The target is pullulanase from Neptunicella marina, possibly a single domain of the enzyme.

Target sequence: MLSTALLNGCAATSALTDFYQPKSHDDLYLRGGFTWWEADEAFKVEESADNVYSVKTELIADGQPYEFRFVDKDWTEGSNCGYLDKSNQIIEVNVPANTNCNSTNENFRFTPPSSGLYEFSIDFTDEDNPLTLVKKVN

Starting minibinder sequence: VSSFDLSGFSEESLRRFRRSIRRFLEIAEEDEDKAQEEFKAEARAMSREELRGVKQLAEEFLEELEDAYQLAQLRDFIRYLLFKLKQ

Computed backbone of the complex, before any changes:
Amino acid sequence: MLSTALLNGCAATSALTDFYQPKSHDDLYLRGGFTWWEADEAFKVEESADNVYSVKTELIADGQPYEFRFVDKDWTEGSNCGYLDKSNQIIEVNVPANTNCNSTNENFRFTPPSSGLYEFSIDFTDEDNPLTLVKKVN
Amino acid sequence: VSSFDLSGFSEESLRRFRRSIRRFLEIAEEDEDKAQEEFKAEARAMSREELRGVKQLAEEFLEELEDAYQLAQLRDFIRYLLFKLKQ
């Protein structure tokens, strides 16, 4: 009876839906020097597995690191994700890095060992302990 | 790794591309944000093929530069173009 006939329209349904919905993280962008720190739609994450969000981009292996983070358009607290501590700053291929989504200045650094297509992902399977990962696609 | 072929561009287009690269580096010396905004505005009027041409010329320009700051700025410029081209 409560869930069907007694709702006061869409507002009541929306409130219940918000309460039970898992947090979505598809509002994040991969932002770094190579995007000139802009939130570009080509670098908006997409859910690539259950609660894992990723984006692919071509990288140039010129010996310089790519500095980056995952963050929404507005740099919102809680959606501004960098390294958890200094030992996590340097990303190595296929090595997950502990992530802090209340970051301000903690950008990751990744130096690709070879040029090609890379996948950058942030794994929210454990919402309190997100993991950042960089993989070469080919 | 083969480079993008520039032979399909007129000399006028190649001169325009080189000017865009040199102007970016010149402005970036004093104001990186301004350099980025001016190139973005110019790039909106360029085709994907033209952007590939600019990227190729910028990569060749790396061979001519010795200044560490200009090299870093030009490498970031090339990285940005690679991103815009999604290839």
């Amino acid at each position: 009876m409560l869930s069907t006939a007694l709702l006061n329209g869409c507002a009541a349904t929306s409130a219940l839906t918000d309460f039970y919905q898992p947090k979505s993280h598809d509002d994040l962008y991969l932002r770094g020097g190579f995007t000139w720190w802009e939130a570009d739609e080509a670098f908006k994450v997409e859910e690539s597995a259950d609660n894992v969000y990723s984006v692919k981009t071509e990288l140039i292996a010129d010996g310089q690191p790519y500095e980056f983070r995952f963050v929404d358009k507005d740099w919102t607290e809680g959606s501004n994700c960098g390294y958890l501590d200094k030992s996590n700053q340097i990303i190595e291929v296929n090595v997950p890095a502990n992530t802090n989504c209340n970051s301000t200045n903690e950008n990751f650094r990744f130096t690709p060992p070879s040029s090609g297509l890379y996948e950058f992902s942030i794994d929210f399977t454990d919402e309190d302990n997100p993991l950042t990962l960089v993989k070469k696609v080919n | 790794v083969s480079s993008f072929d520039l032979s399909g561009f007129s000399e006028e287009s190649l001169r325009r591309f080189r000017r865009s690269i040199r102007r970016f580096l010149e402005i970036a010396e004093e104001d990186e944000d301004k350099a980025q905004e001016e190139f973005k505005a110019e790039a909106r009027a360029m085709s994907r093929e033209e952007l590939r041409g600019v990227k190729q010329l910028a990569e060749e320009f790396l061979e001519e530069l010795e200044d560490a700051y200009q090299l870093a700025q030009l490498r970031d410029f090339i990285r940005y173009l690679l991103f815009k081209l999604k290839q």

All structures and effects on binding described here are computed, and none has been tested experimentally.

## Round 1: the N terminus

Introduced into the binder, Val1→Ser improves predicted affinity. Neither side chain keeps a steady contact with the target, so the interface does not explain the gain. The variant replaces the starting design as the reference, the best design so far, on which each new round builds.

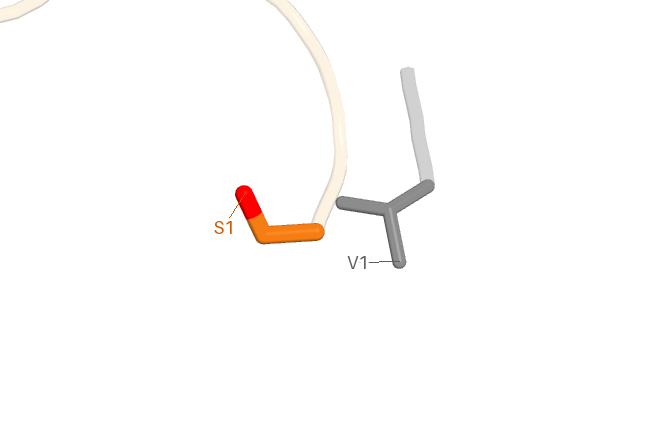
Val1→Ser with the old binder superimposed on the new pose, showing the old side chain in gray and the new in orange, with no target residue (blue in other close-ups) near enough to draw. The close-ups each come from a single predicted structure, whose polar contacts are dashed; some don't hold up in repeat predictions, and the text doesn't count them.

## Round 2: positions 40 and 87

If the binder takes on Lys40→Glu/Gln87→Glu, its predicted engagement with the target is severely impaired. In the reference, Lys40 on helix 2 lies against target Trp36 and forms a salt bridge with target Glu38. Gln87, at the C terminus, hydrogen-bonds to target Asp40 and touches target Ala42. The variant cannot be placed reliably. Both mutations put negative charge where an acidic target residue was the partner, so repulsion is plausible at either site. Neither is kept.

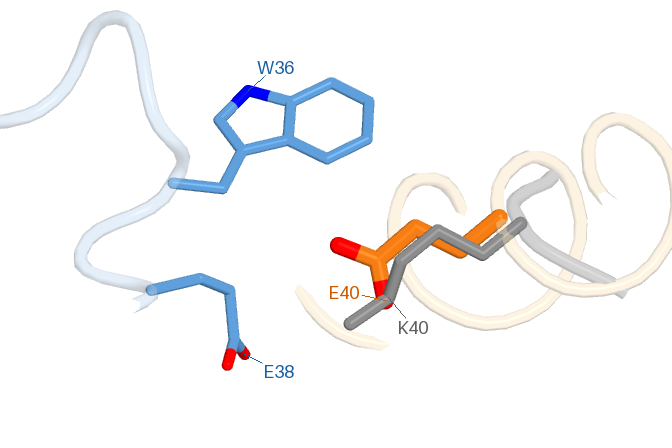
Lys40→Glu with target Trp36 and Glu38.

## Round 3: positions 39 and 75

Modeled binding after Phe39→Leu/Arg75→Leu deteriorates sharply. Phe39 on helix 2 normally rests against target Trp36, and Arg75 on helix 4 against target Gln64. No dependable binding mode emerges for the variant. The pair removes both an aromatic ring and a positive charge, and this round cannot separate their effects. The reference stands.

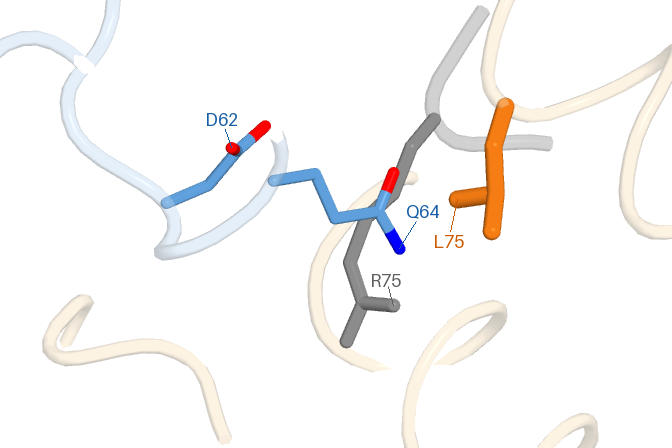
Arg75→Leu with target Asp62 and Gln64.

## Round 4: position 39

Phe39→Leu alone gives a complex predicted to form far less readily than that of the reference. Its geometry is again uncertain, so this mutation could account for the previous result without Arg75→Leu. Leucine is hydrophobic, but it probably cannot replace the broad, flat face that phenylalanine offers target Trp36. Phe39 is retained.

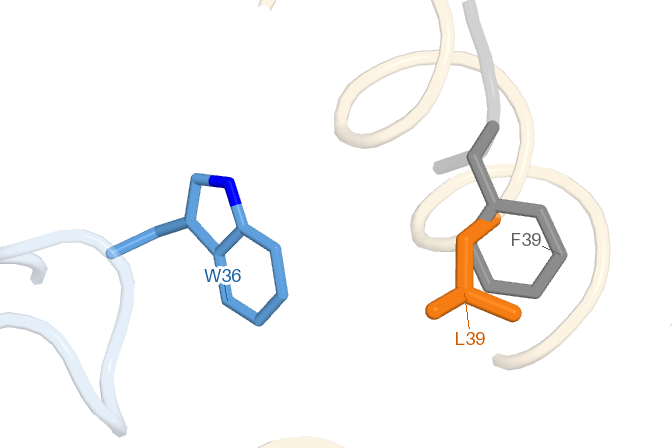
Phe39→Leu with target Trp36.

## Round 5: positions 81 and 83

With Leu81→Val/Phe83→Thr, computed affinity increases. Both sites are on helix 4, and position 81 has no persistent target contact before or after. Phe83 touches target Thr35, Asp40 and Phe43, whereas Thr83 keeps Phe43 as its partner here. A smaller, polar residue may suit this partly polar patch, although an indirect effect of Val81 is also possible. Both mutations enter the reference.

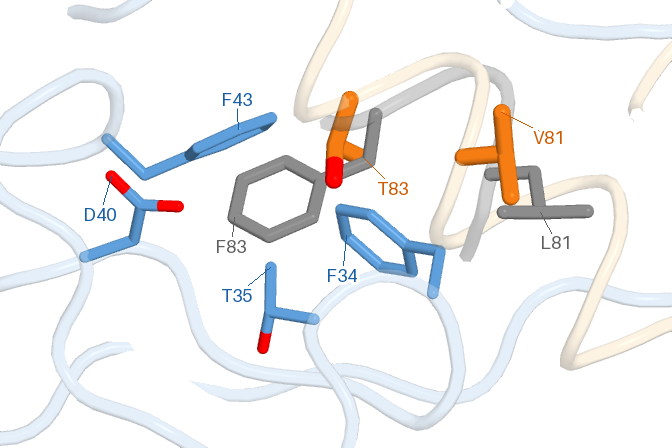
Leu81→Val/Phe83→Thr with target Phe34, Thr35, Asp40 and Phe43.

## Round 6: position 76

Asp76→Asn gives a greatly improved predicted affinity. On helix 4, Asp76 lies against target Gly33, while Asn76 hydrogen-bonds to target Trp36. Binder Arg75 also gains contact with target Asp62, and binder Arg79 with target Gln64. The amide is about the size of the carboxylate, but is neutral and can donate hydrogen bonds, which probably suits a surface rich in acidic residues. Asn76 is carried forward.

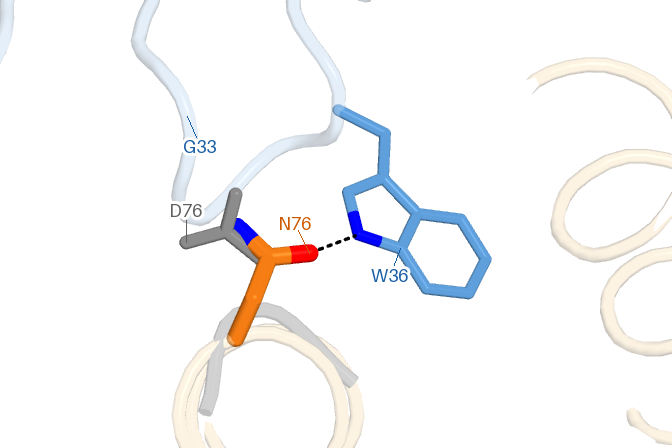
Asp76→Asn with target Gly33 and Trp36.

## Round 7: position 36

If the binder takes on Gln36→Lys, its engagement is expected to be strongly impaired. Both residues touch target Trp36 from helix 2, so the contact differences lie elsewhere. Binder Arg75 exchanges its packing against target Asp62 for a salt bridge, Arg79 loses target Gln64, and Leu82 loses target Glu58. A charge beside the tryptophan may disturb how helix 4 sits, but the contacts do not establish a cause. Gln36 stays.

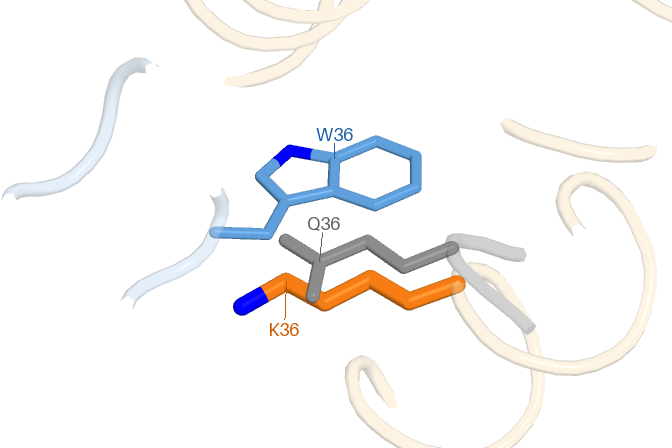
Binder Gln36→Lys with target Trp36.

## Round 8: positions 39 and 82

Predicted binding after Phe39→Leu/Leu82→Gln deteriorates markedly. Leu39 still reaches target Trp36. Leu82 on helix 4 spans target Glu58 and Ile60, but Gln82 keeps only Ile60. Binder Arg44 gains a salt bridge to target Glu38 and Asn76 touches target Gly33, while the Arg75 and Arg79 contacts gained in round 6 disappear. So does a hydrogen bond that Thr83 makes in the current reference to the backbone of target Phe34. Since Phe39→Leu is already unfavorable alone, the effect of Gln82 is unresolved. Neither is adopted.

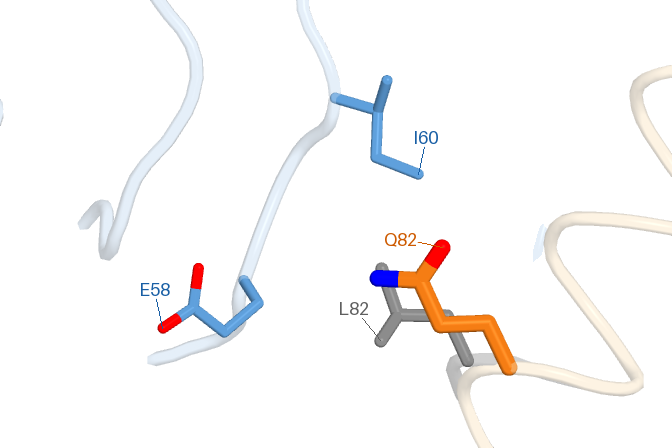
Leu82→Gln with target Glu58 and Ile60.

## Round 9: positions 36 and 86

Gln36→Lys/Lys86→Gln gives a complex predicted to form about as readily as that of the reference. Lys36 again touches target Trp36. Near the end of helix 4, Lys86 contacts target Ala42, Phe43 and Thr57 and hydrogen-bonds to the backbone of Ala42 and Lys56. Gln86 instead lies along target Glu58, hydrogen-bonding to its backbone and to Thr57. Because Gln36→Lys alone is strongly unfavorable, Gln86 appears to compensate, perhaps because its amide pairs well with this target strand. The reference is unchanged.

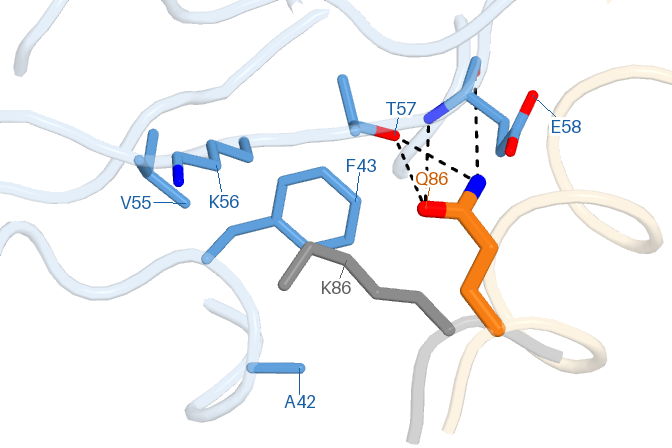
Lys86→Gln with target Ala42, Phe43, Val55, Lys56, Thr57 and Glu58.

## Round 10: position 80

With Tyr80→Leu, computed affinity decreases steeply. Tyr80 on helix 4 covers target Thr35 and Trp36, and the leucine variant has no well-defined placement. As at position 39, an aliphatic side chain seems a poor substitute for a ring beside the tryptophan, though the lost hydroxyl may also matter. Tyr80 is retained.

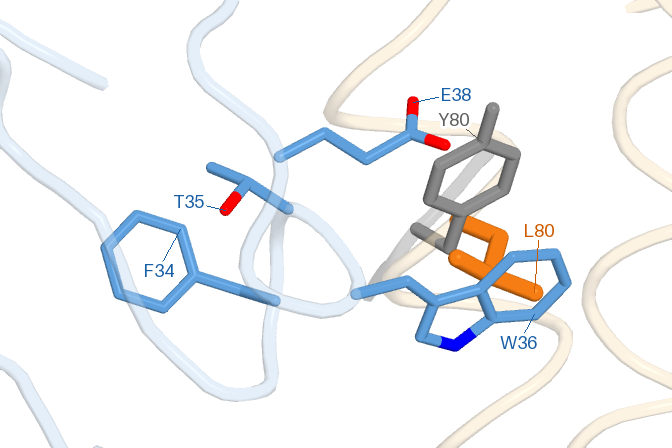
Tyr80→Leu, superimposed on the earlier design's pose, with target Phe34, Thr35, Trp36 and Glu38.

## Round 11: positions 37 and 79

Introduced into the binder, Glu37→Ser/Arg79→Asn severely compromises predicted affinity. Position 37 on helix 2 has no lasting target contact in either form. Arg79 on helix 4 lies against target Phe34, Gln64 and Tyr66, forms a salt bridge with Asp62, and hydrogen-bonds to the backbone of Gln64 and Pro65. Asn79 keeps only Phe34 and bonds to the backbone of target Glu58.

The binder shifts, and its Arg75 takes over the salt bridge and the Gln64 and Pro65 backbone bonds. Meanwhile, Phe39, Lys40 and Tyr80 lose their packing against target Trp36, Glu38 and Thr35, respectively. This suggests that the site favors an arginine, and that supplying it from position 75 displaces the rest of the interface, although Arg79→Asn is not tested alone. Both mutations are dropped.

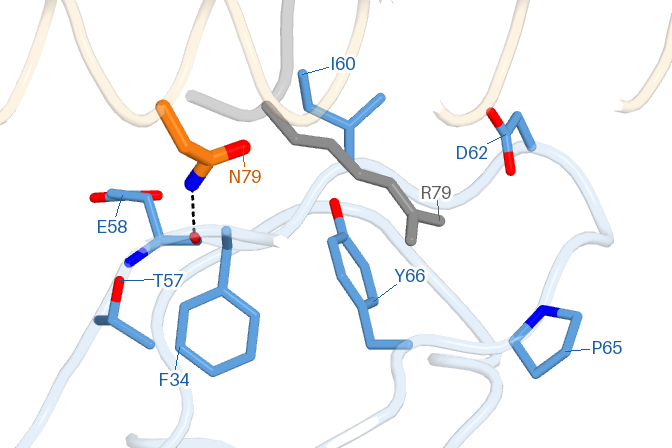
Arg79→Asn with target Phe34, Thr57, Glu58, Ile60, Asp62, Pro65 and Tyr66.

## Round 12: positions 75 and 83

If the binder takes on Arg75→Ser/Thr83→Ala, its engagement is expected to be greatly impaired. Ser75 hydrogen-bonds to target Asp62, but lacks the arginine's charge and its reach to target Gln64. Ala83 still touches target Phe43, but loses target Thr35 and, having no hydroxyl, the bond to the backbone of target Phe34. Either truncation could be responsible, and the reference stands.

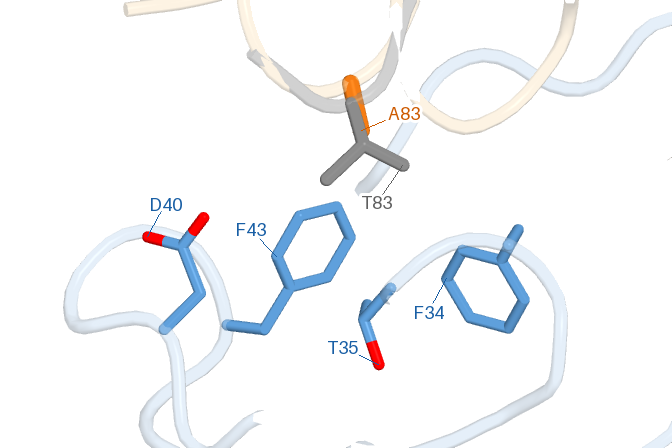
Thr83→Ala with target Phe34, Thr35, Asp40 and Phe43.

## Round 13: positions 40 and 83

Modeled binding after Lys40→Tyr/Thr83→Ala deteriorates sharply. No reliable arrangement of the complex is found. Tyrosine cannot reproduce the salt bridge from Lys40 to target Glu38, and alanine again removes the threonine hydroxyl. Both Lys40 replacements give up the positive charge, but each comes with another mutation, so its importance remains an inference. Neither mutation is kept.

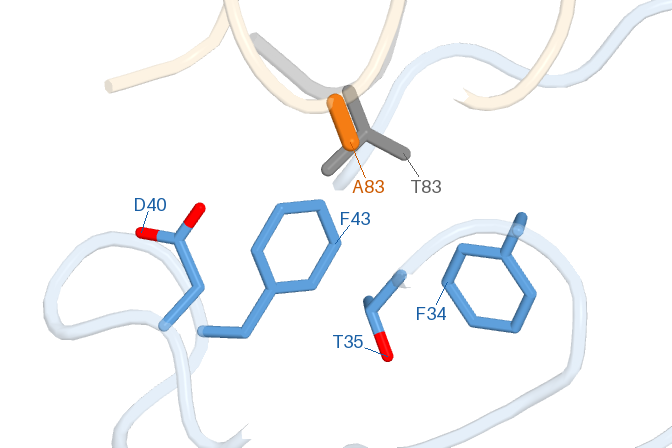
Thr83→Ala, superimposed on the earlier design's pose, with target Phe34, Thr35, Asp40 and Phe43.

## Round 14: position 39

Phe39→Leu, now in the reference containing Asn76, Val81 and Thr83, gives a complex predicted to form far less readily. As in round 4, the binder's placement becomes uncertain. The gains on helix 4 apparently do not relieve the need for a ring against target Trp36, and Phe39 stays.

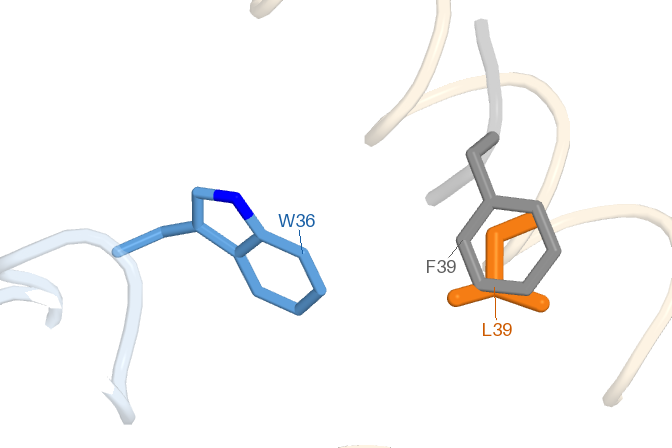
Phe39→Leu with target Trp36.

## Round 15: position 36

With Gln36→Asp, computed affinity decreases greatly. Binder Gln36 lies against target Trp36, whereas the aspartate variant yields no trustworthy binding mode. Together with round 7, this suggests that the position prefers a neutral side chain to either charge. Aspartate is also shorter and less favorable in helices. Gln36 is retained.

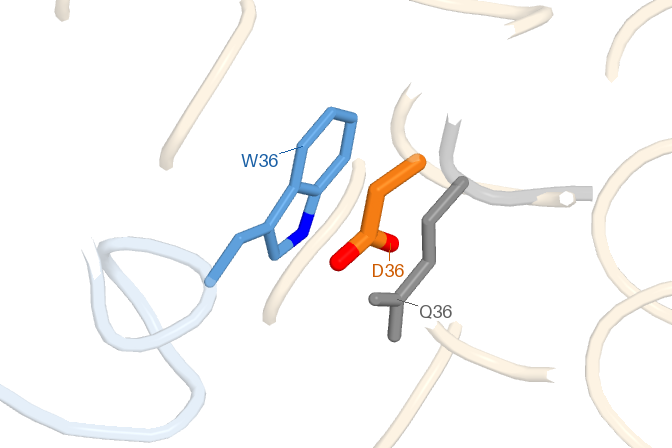
Binder Gln36→Asp with target Trp36.

## Round 16: position 24

Introduced into the binder, Phe24→Asp severely compromises predicted affinity. Phe24 reaches target Trp36 from helix 1, and the variant cannot be positioned with confidence. A carboxylate probably disrupts the hydrophobic surroundings of the tryptophan and may also destabilize the binder's fold. The reference is unchanged.

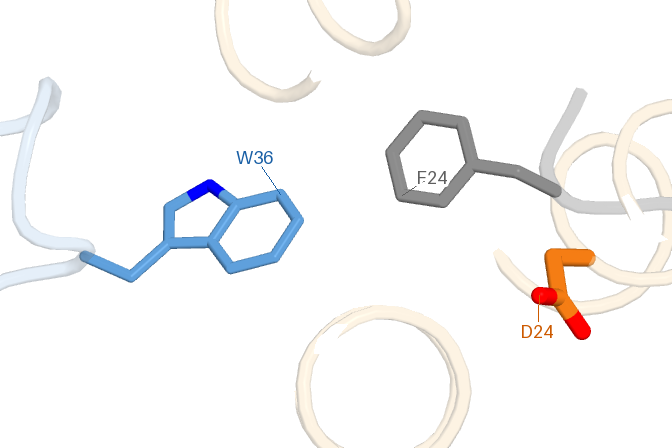
Phe24→Asp with target Trp36.

## Round 17: positions 78 and 86

If the binder takes on Ile78→Arg/Lys86→Gln, its predicted engagement is enhanced. On helix 4, Ile78 only grazes target Ile60, while the longer Arg78 rests against it. Gln86 repeats its round 9 contacts with target Thr57 and Glu58. Binder Asn76 touches target Gly33, and Arg79 loses its packing against target Gln64. Thr83 lies against target Phe34, giving up its backbone bond there and its contact with Thr35. Round 9 supports a contribution from Gln86, but neither mutation is isolated here. Both are carried forward.

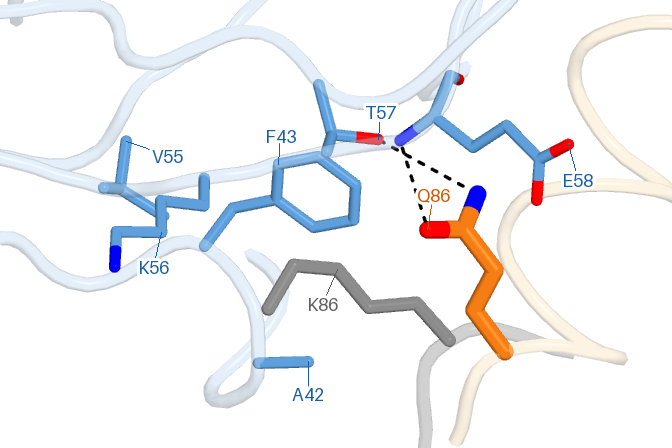
Lys86→Gln with target Ala42, Phe43, Val55, Lys56, Thr57 and Glu58.

## Final design and target preferences

The best design overall is the round 17 variant, carrying Val1→Ser/Asp76→Asn/Ile78→Arg/Leu81→Val/Phe83→Thr/Lys86→Gln. It has a confidently modeled interface and is predicted to bind far better than the starting design.

Final sequence: SSSFDLSGFSEESLRRFRRSIRRFLEIAEEDEDKAQEEFKAEARAMSREELRGVKQLAEEFLEELEDAYQLAQLRNFRRYVLTKLQQ

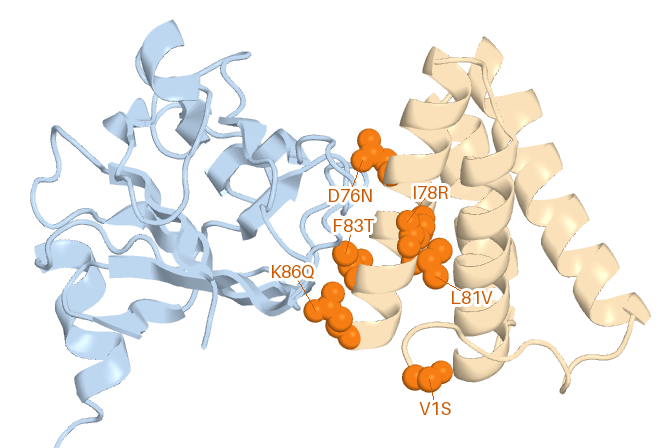
The final complex, with the target in pale blue, the binder in pale orange and side chains that differ from the start as orange spheres.

The predictions favor a binder that surrounds target Trp36 with aromatic side chains, here Phe24, Phe39, Tyr80 and the untested Phe77, with a neutral Gln36 alongside. They disfavor leucine at binder positions 39 and 80, aspartate at 24, and a charge introduced alone at 36.

Around this center, the models favor basic residues facing the target's acids. Binder Arg79 pairs with target Asp62 and the backbone of Gln64 and Pro65, with Arg75 beside it. Binder Lys40 pairs with target Glu38, and Lys84 with target Asp40. Support for these pairings comes from contacts and paired mutations, and Lys84 is never varied. Added negative charge appears best avoided. Neutral asparagine is strongly preferred to aspartate at binder position 76, although its hydrogen bond to target Trp36 is absent from the final model.

Along the rest of helix 4, the evidence again comes from paired mutations. It favors side chains that reach target Ile60 (Arg78 and Leu82), a small polar residue beside target Phe34 and Phe43 (Thr83, rather than phenylalanine or alanine), and an amide that hydrogen-bonds to target Thr57 and the backbone of Glu58 (Gln86).